The target is a thioesterase from Lichenibacterium ramalinae.

Target sequence: MIAEGDISLTRAEYDLLIRGHTWIRSVDPYASLSRGWSGIFVDMLEALDLAMTEIAVERPGSHVRVIEFTTKSKFGSMRVYCGLAGVSGPPDGVWRLLRAIIDRAEERSALTCERCGAPGRLREVDEWLMTLCDAHATLEERP

Starting minibinder sequence: DKLEKLLKDLKFGKFENSKEHKIFKKEYKEHMKILREYLKKKSPELYEKLEEIYKNRDYKEIKNFLYDLLFIAKDDEEIYNLIKKIIYLF

Here is the predicted structure of the unmutated complex.
């Protein structure tokens, strides 16, 4: 049996990646991130940092912030869910900007081995969907 | 019909027997029935937009529309929580 830390970041590792992104006010305690997607996740957070800086300049009085933040695996890709405060309502450009950044990261993850970060493709392993490179697909499919 | 087309668009067609396909199919069907009934009453315009998005089978457009609906349903806790549950299926 493979330990959770061998497949996904530990809670401490995950918390370290999001430390310093102070615009995130609440993180789901059950959030998880496959190790091979760590680089995509970091790139996404850096893009979100820039977006939040621009939003603060454009909407100084609204105090836009993320009050719900979770990450998980689904359909062989990274899924990131955010809840925002400080926005007026749909169609709010802030929602659209942040959604586009997140969507791009999720799309990148669908082509990236979730174990190691090499190029991968969608596979079914033990009735679950995973994106894996050939090497890790072989390892996952052996008893 | 619309659910089956969405499942194909989410790349479940190749993996019909996966647990993710089965879970999504069951829960999405249950929750979307309630949401559609709400939209028919609340805003026929939004109901028609939802139907149009499904015809195009772009699951990202469906998910983004659901995020927009969170603001519309902000004063209805039951529907707000339902929309979040649907979003979390994607």
């Amino acid at each position: 049996m493979i330990a959770e830390g061998d497949i996904s970041l530990t809670r401490a590792e995950y918390d370290l990646l999001i430390r310093g992104h102070t615009w995130i006010r609440s993180v789901d305690p059950y959030a998880s991130l496959s190790r091979g997607w760590s680089g995509i996740f970091v790139d996404m957070l850096e893009a979100l940092d820039l977006a939040m800086t621009e939003i603060a300049v454009e909407r100084p009085g609204s105090h836009v912030r993320v009050i719900e933040f979770t990450t998980k695996s689904k359909f062989g890709s990274m899924r990131v869910y955010c809840g925002l405060a400080g926005v007026s309502g749909p169609p709010d450009g802030v929602w659209r900007l942040l959604r586009a950044i997140i969507d791009r990261a999720e799309e990148r993850s669908a082509l990236t081995c979730e174990r190691c970060g090499a190029p991968g493709r969608l596979r079914e392993v033990d009735e679950w969907l995973m994106t894996l490179c050939d090497a890790h697909a072989t390892l996952e499919e052996r008893p | 019909d619309k659910l089956e087309k969405l499942l194909k668009d989410l790349k479940f067609g190749k993996f019909e027997n996966s647990k993710e396909h089965k879970i999504f199919k069951k829960e999405y069907k249950e929750h979307m029935k309630i949401l559609r009934e709400y939209l028919k009453k609340k805003s026929p315009e939004l109901y028609e937009k939802l139907e149009e998005i499904y015809k195009n089978r772009d699951y990202k457009e469906i998910k983004n529309f659901l995020y927009d609906l969170l603001f519309i349903a902000k004063d209805d806790e039951e529907i707000y929580n339902l929309i979040k549950k649907i979003i979390y299926l994607f």

All structures and outcomes here are computed predictions about the binding interface, not measurements.

## Round 1

The binder's Lys19, in helix 2, rests against the target's Glu127 and Trp128, with a backbone-to-backbone hydrogen bond to Glu127. How would affinity compare after changing Lys19 to Asn?

It is predicted to be about the same, so the starting design remains the parent, the design on which changes are made. Asparagine keeps these contacts, and a bond between backbones probably asks little of the side chain.

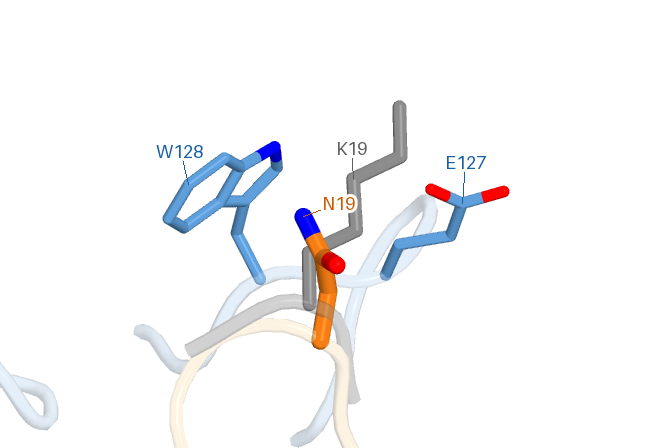
Lys19 to Asn, with the old side chain in gray, the new one in orange and the target's Glu127 and Trp128 in blue. Dashes in these pictures mark polar contacts in a single prediction; the text goes by what most predictions agree on, which may be fewer bonds.

## Round 2

The binder's Glu20, in helix 2, hydrogen-bonds to the backbone of the target's Phe75 and Leu129 and lies against both, as well as Trp128. Does Glu20 to Val strengthen binding?

No, predicted binding is far weaker, and the change is dropped. The variant cannot be placed reliably on the target. Valine is short and has no side-chain hydrogen bonds to offer, so it probably removes an anchor.

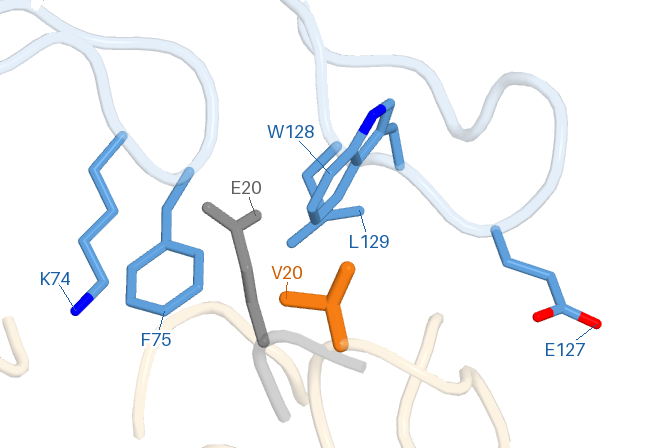
Glu20 to Val, beside the target's Phe75, Trp128 and Leu129.

## Round 3

Asn64, in the binder's helix 4, only grazes the target's Arg99. Does Asn64 to Asp favor binding or disfavor it?

Neither, according to the prediction, and the parent stays. Aspartate also makes only marginal contact with Arg99, so the opposite charges may be too poorly placed to help.

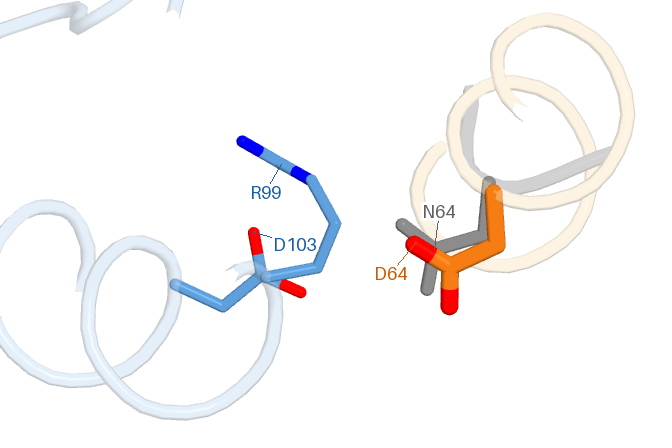
Asn64 to Asp, with the target's Arg99 and Asp103.

## Round 4

Imagine changing only Phe12 to Tyr, in a binder loop that leans on the target's Phe75 and Leu129. What happens to affinity?

The modelled affinity is roughly unchanged, so Phe12 stays. Tyrosine keeps both contacts, reaches the target's Leu122 and hydrogen-bonds to its Arg79. Losses elsewhere, including the contact between binder Ser18 and target Leu129, may offset these gains.

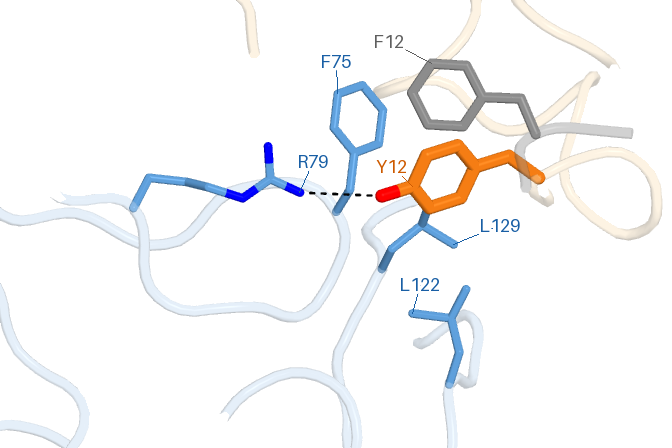
Phe12 to Tyr, among the target's Phe75, Arg79, Leu122 and Leu129.

## Round 5

Leu70, in the binder's helix 4, has no consistent contact with the target. Does Leu70 to Glu tighten binding?

No, computed binding stays about the same, and the change is not kept. Glutamate lies against the target's Tyr81 and hydrogen-bonds to it, but also comes near the target's Glu68. Repulsion between the two acids may cancel the benefit.

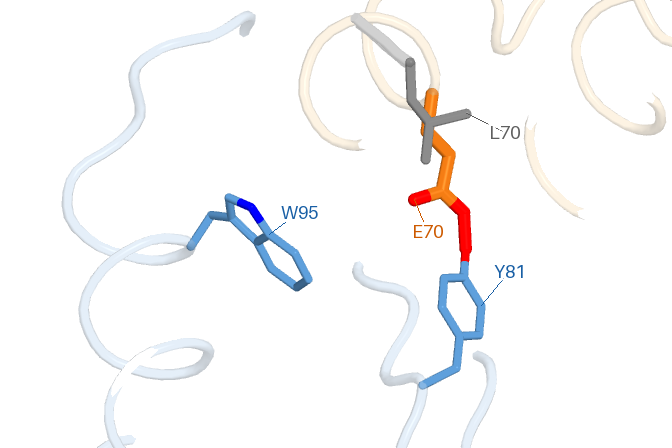
Leu70 to Glu, with the target's Tyr81 and Trp95.

## Round 6

The binder's Lys63, in helix 4, forms a salt bridge with the target's Glu106 and sits near its positively charged Arg99. Does Lys63 to Arg help binding or hinder it?

It is predicted to help, and this variant becomes the parent. Arginine bridges to both Asp103 and Glu106 on the target and lies against Arg99 despite their like charges. Its broad charged tip probably spans the two acids better than lysine can. Elsewhere, binder Phe12 gains contact with target Leu122, while binder Lys60 and Tyr67 lose some packing.

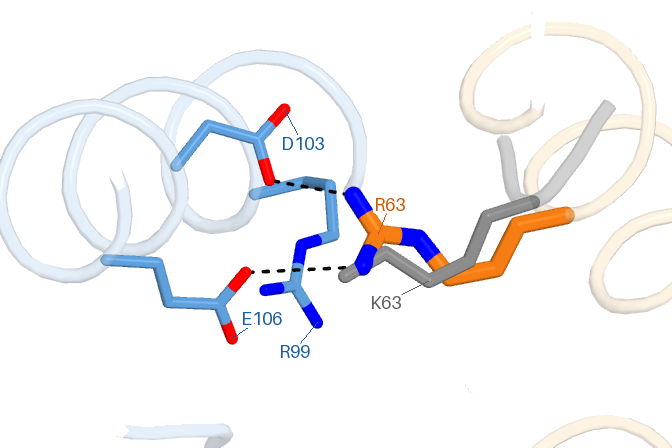
Lys63 to Arg, beside the target's Arg99, Asp103 and Glu106.

## Round 7

The binder's Leu70 still has no steady partner on the target. How would a version differing only by Leu70 to Lys compare?

Its predicted affinity is higher, so Lys70 joins Arg63 in the parent. Lysine forms a salt bridge with the target's Glu68, and the binder's Phe71 and Ile72 gain contacts with the target's Ser88 and Pro90, respectively. Since glutamate here brings no gain, complementing the charge of Glu68 is the likely benefit.

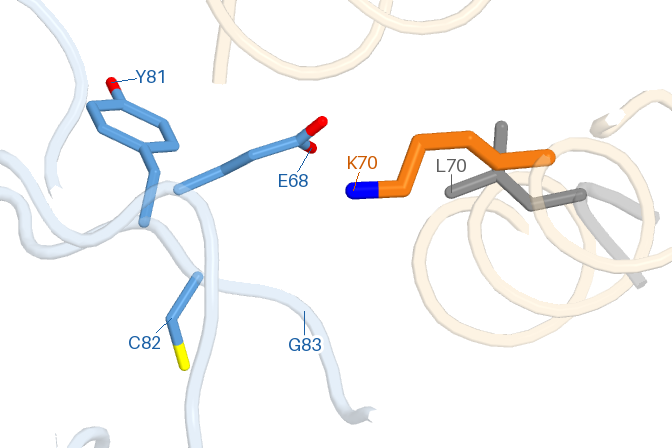
Leu70 to Lys, with the target's Glu68 and Tyr81.

## Round 8

In this parent, the binder's Lys19 still touches the target's Glu127 and Trp128. Does Lys19 to Asn strengthen binding now?

No, binding is again expected to be much the same, and Lys19 stays. The packing and the backbone bond to Glu127 survive, just as in the first round.

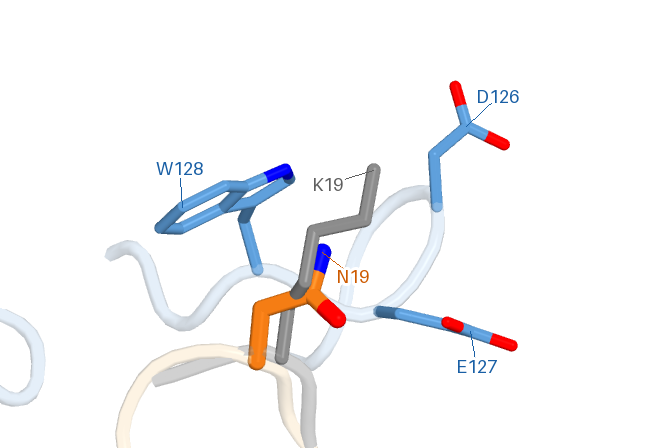
Lys19 to Asn, near the target's Asp126, Glu127 and Trp128.

## Round 9

Asp68, in the binder's helix 4, rests on Pro90 in a target loop. Does Asp68 to Trp work for binding or against it?

Neither, it seems from the prediction, so Asp68 stays. The large ring covers the target's Pro90 and Pro91, but the binder's Ile72 loses its own contact with Pro90. Despite some added packing elsewhere, this may amount to trading one contact for another.

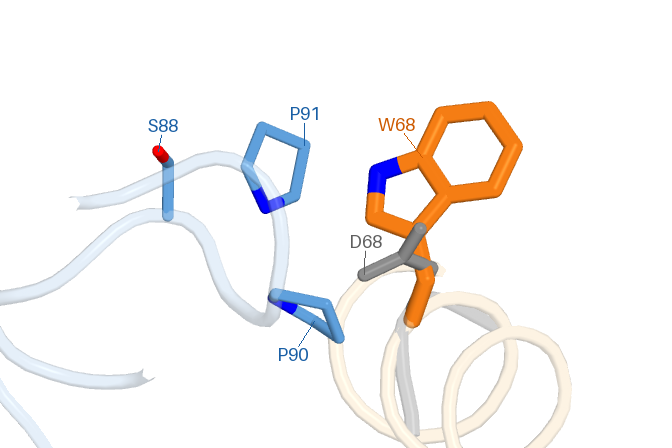
Asp68 to Trp, beside the target's Ser88, Pro90 and Pro91.

## Round 10

The binder's loop residue Phe15 lies across the target's Leu122, Arg123, Glu124 and Leu129. Where would Phe15 to Tyr leave affinity?

The computed affinity is comparable, and the parent is unchanged. Tyrosine keeps these contacts except the one with Arg123. The ring probably does the work, with little added by the hydroxyl.

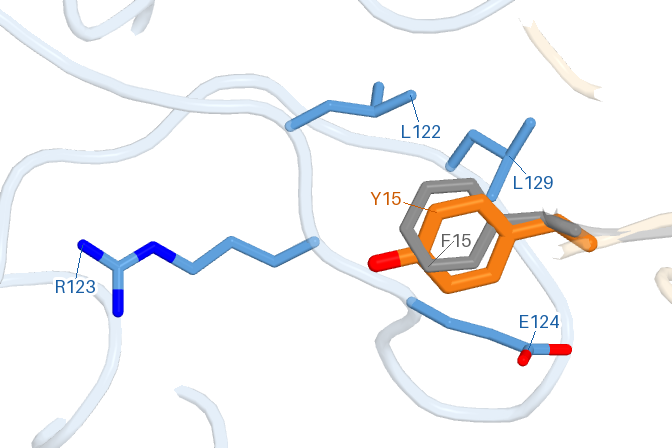
Phe15 to Tyr, with the target's Leu122, Arg123, Glu124 and Leu129.

## Round 11

The binder's Phe24, in helix 2, touches the target's Phe75. In helix 4, its Tyr67 meets target Trp95 and its Lys70 pairs with target Glu68. Do Phe24 to Pro, Tyr67 to Met and Lys70 to Arg together strengthen binding?

No, predicted binding is far weaker, and all three are discarded. No dependable bound arrangement emerges. Proline may disrupt helix 2, and methionine may replace the aromatic ring poorly, but no single change can be blamed.

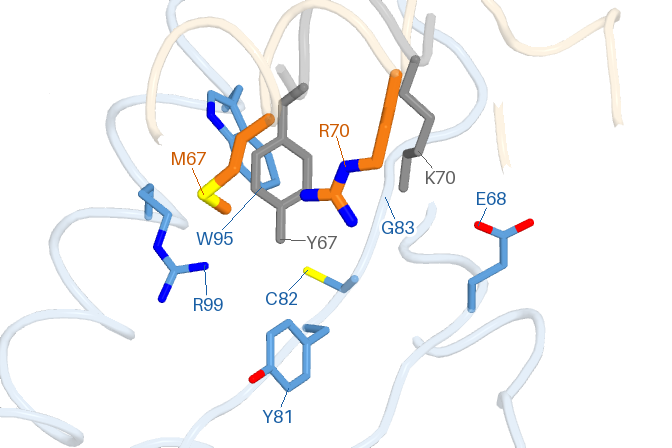
Tyr67 to Met and Lys70 to Arg, laid onto the parent's pose near the target's Glu68, Tyr81, Trp95 and Arg99.

## Round 12

Leu89, in the binder's helix 5, only brushes the target's Lys74 and Phe75. Does Leu89 to Asp favor binding or disfavor it?

The prediction strongly disfavors it, so Leu89 stays. The variant's position on the target is uncertain, and leucine's slight contacts do not explain so large a loss. It may support the binder's own fold, or occupy a spot that tolerates a charge poorly.

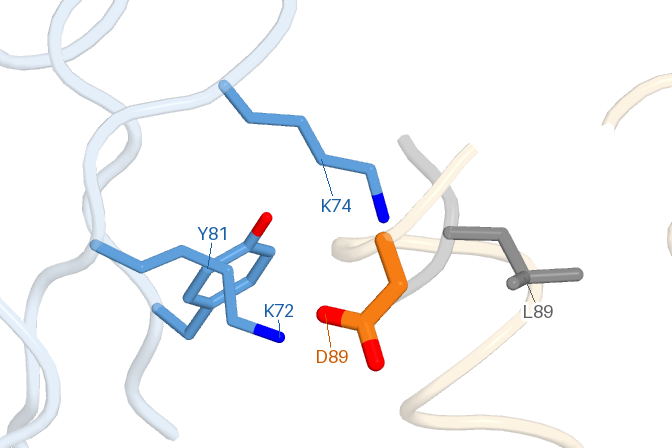
Leu89 to Asp, laid onto the parent's pose beside the target's Lys72, Lys74 and Tyr81.

## Round 13

The binder's Glu20 bonds to the backbone of the target's Phe75 and Leu129 and sits against Phe75 and Trp128. How would affinity compare with Glu20 to Tyr as the only difference?

It is predicted to be lower, and Glu20 stays. Tyrosine still touches Phe75 and Trp128 but loses the hydrogen bonds. The retained packing may explain why it costs less than valine, while both results suggest that those bonds matter.

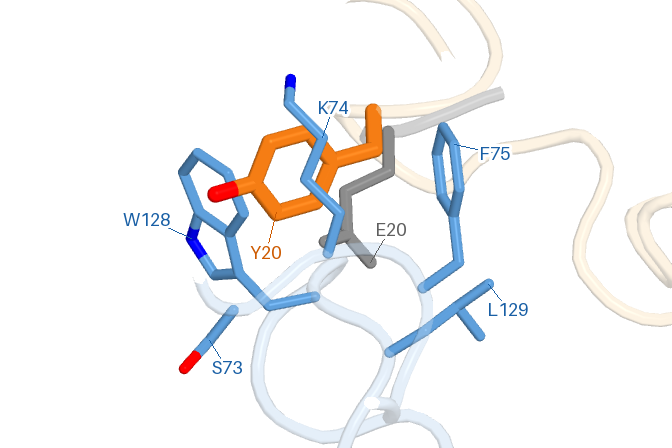
Glu20 to Tyr, with the target's Phe75, Trp128 and Leu129.

## Round 14

The binder's Lys19 contacts the target's Trp128 and Glu127, bonding to the latter through the backbone. Does Lys19 to Arg make binding stronger?

No, modelled binding hardly moves, and the parent stands. Arginine keeps the same contacts, with some extra packing from the binder's Phe12 and His21. Lysine, asparagine and arginine all serve, which suggests that the backbone matters most here.

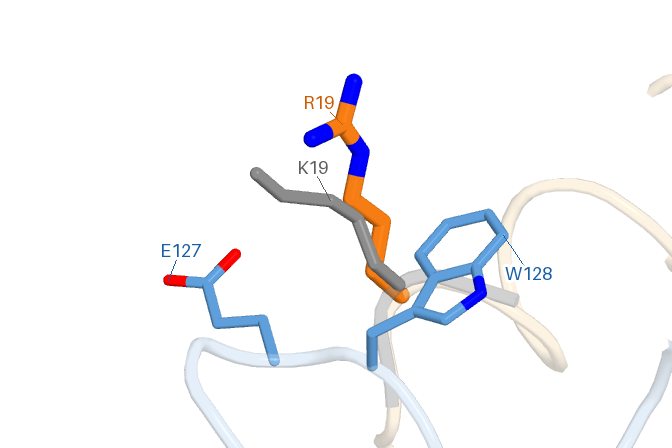
Lys19 to Arg, beside the target's Glu127 and Trp128.

## Round 15

The binder's Phe15 lies on the target patch around Leu122 and Leu129, its Tyr67 touches target Trp95, and its terminal Phe90 makes a backbone hydrogen bond to target Arg79. Do Phe15 to Tyr, Tyr67 to Lys and Phe90 to Trp together help binding or hinder it?

They are predicted to hinder it greatly, and none is kept. The binder has no trustworthy placement on the target. Phe15 to Tyr is tolerated alone, so suspicion falls on the other two or on the combination. Lysine might be repelled by the target's Arg99, and tryptophan might be too bulky.

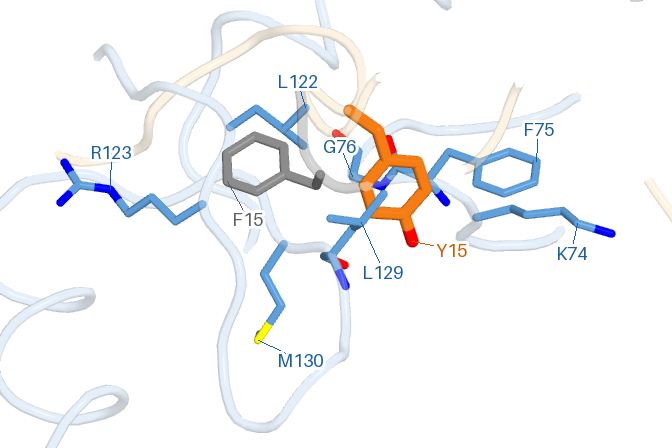
Phe15 to Tyr, laid onto the parent's pose near the target's Phe75, Leu122, Arg123 and Leu129.

## Round 16

The binder's Tyr54, in helix 3, and Phe65, in helix 4, make no lasting target contact. Its Tyr88, in helix 5, rests on target Tyr81 and makes backbone hydrogen bonds to target Lys74 and Tyr81. How would a version with Tyr54 to Ile, Phe65 to Lys and Tyr88 to Met compare?

Its predicted affinity is higher, and it becomes the parent. Met88 keeps the packing and bond with Tyr81 but loses the other bond, while Ile54 and Lys65 still have no steady target partner. The binder's own Lys74 gains a hydrogen bond to the backbone of target Val87, and its His21 meets target Phe75, though its Arg63 and Phe71 lose some packing. The binder may settle a little differently, but no one change can take the credit.

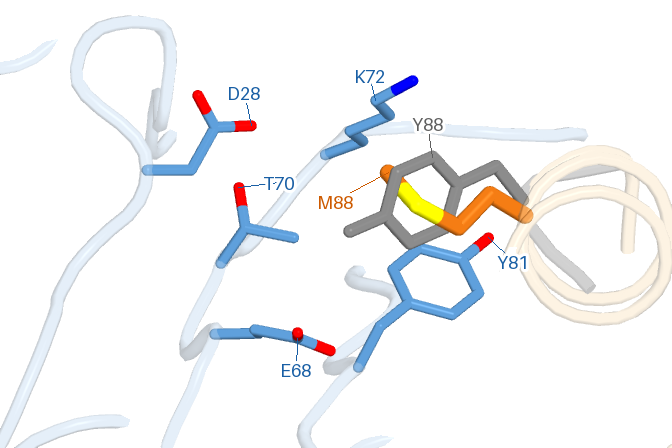
Tyr88 to Met, with the target's Glu68, Thr70, Lys72 and Tyr81.

## Round 17

The binder's Lys74, in a loop, hydrogen-bonds to the backbone of the target's Val87. Does Lys74 to Glu strengthen binding?

No, computed binding stays about level, and lysine is retained. Glutamate loses the bond and only skims the target's Val87, Ser88 and Gly89, while binder Phe71 trades target Gly89 for Leu84. The lost bond therefore seems to contribute little.

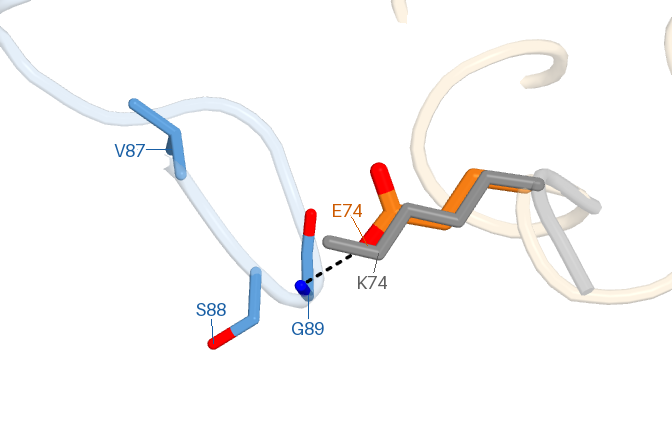
Lys74 to Glu, beside the target's Val87, Ser88 and Gly89.

## What does this target want from a binder?

The best design comes from round 16 and is predicted to bind far better than the starting one. It carries Tyr54 to Ile, Lys63 to Arg, Phe65 to Lys, Leu70 to Lys and Tyr88 to Met.

Final sequence: DKLEKLLKDLKFGKFENSKEHKIFKKEYKEHMKILREYLKKKSPELYEKLEEIIKNRDYKEIRNKLYDLKFIAKDDEEIYNLIKKIIMLF

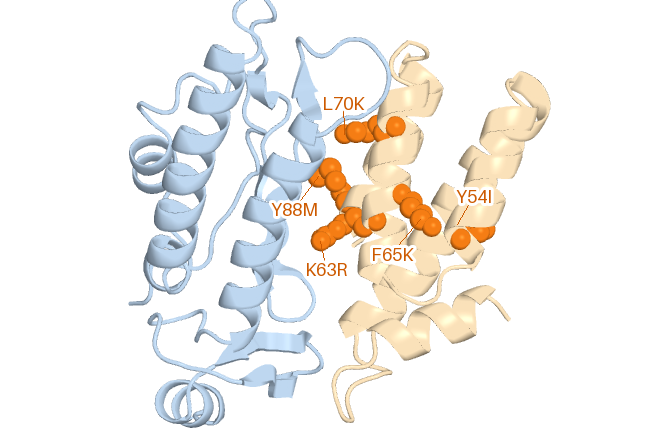
The final complex, with the target in pale blue, the binder in pale orange and side chains that differ from the start as orange spheres.

The predictions favor positive side chains on binder helix 4 that reach the target's acids: arginine at 63 for Asp103 and Glu106, and lysine at 70 for Glu68. They also favor glutamate at binder position 20, bonded to the backbone of the target's Phe75 and Leu129. Around it, either phenylalanine or tyrosine at 12 and 15 covers the target's Phe75, Leu122 and Leu129 patch, and position 19 accepts several polar side chains. The best model also has binder Tyr67 against target Trp95, binder Phe71 on the target loop around Pro90, and the binder's nonpolar Ile87 and Met88 against target Tyr81.

In the binder, the predictions argue against giving up Glu20's hydrogen bonds or placing aspartate at 89. Proline in helix 2 and replacements of Tyr67 call for caution, although they appear only in combined changes. Extra contacts alone bring no assured predicted gain, and the clearest improvements come with added salt bridges.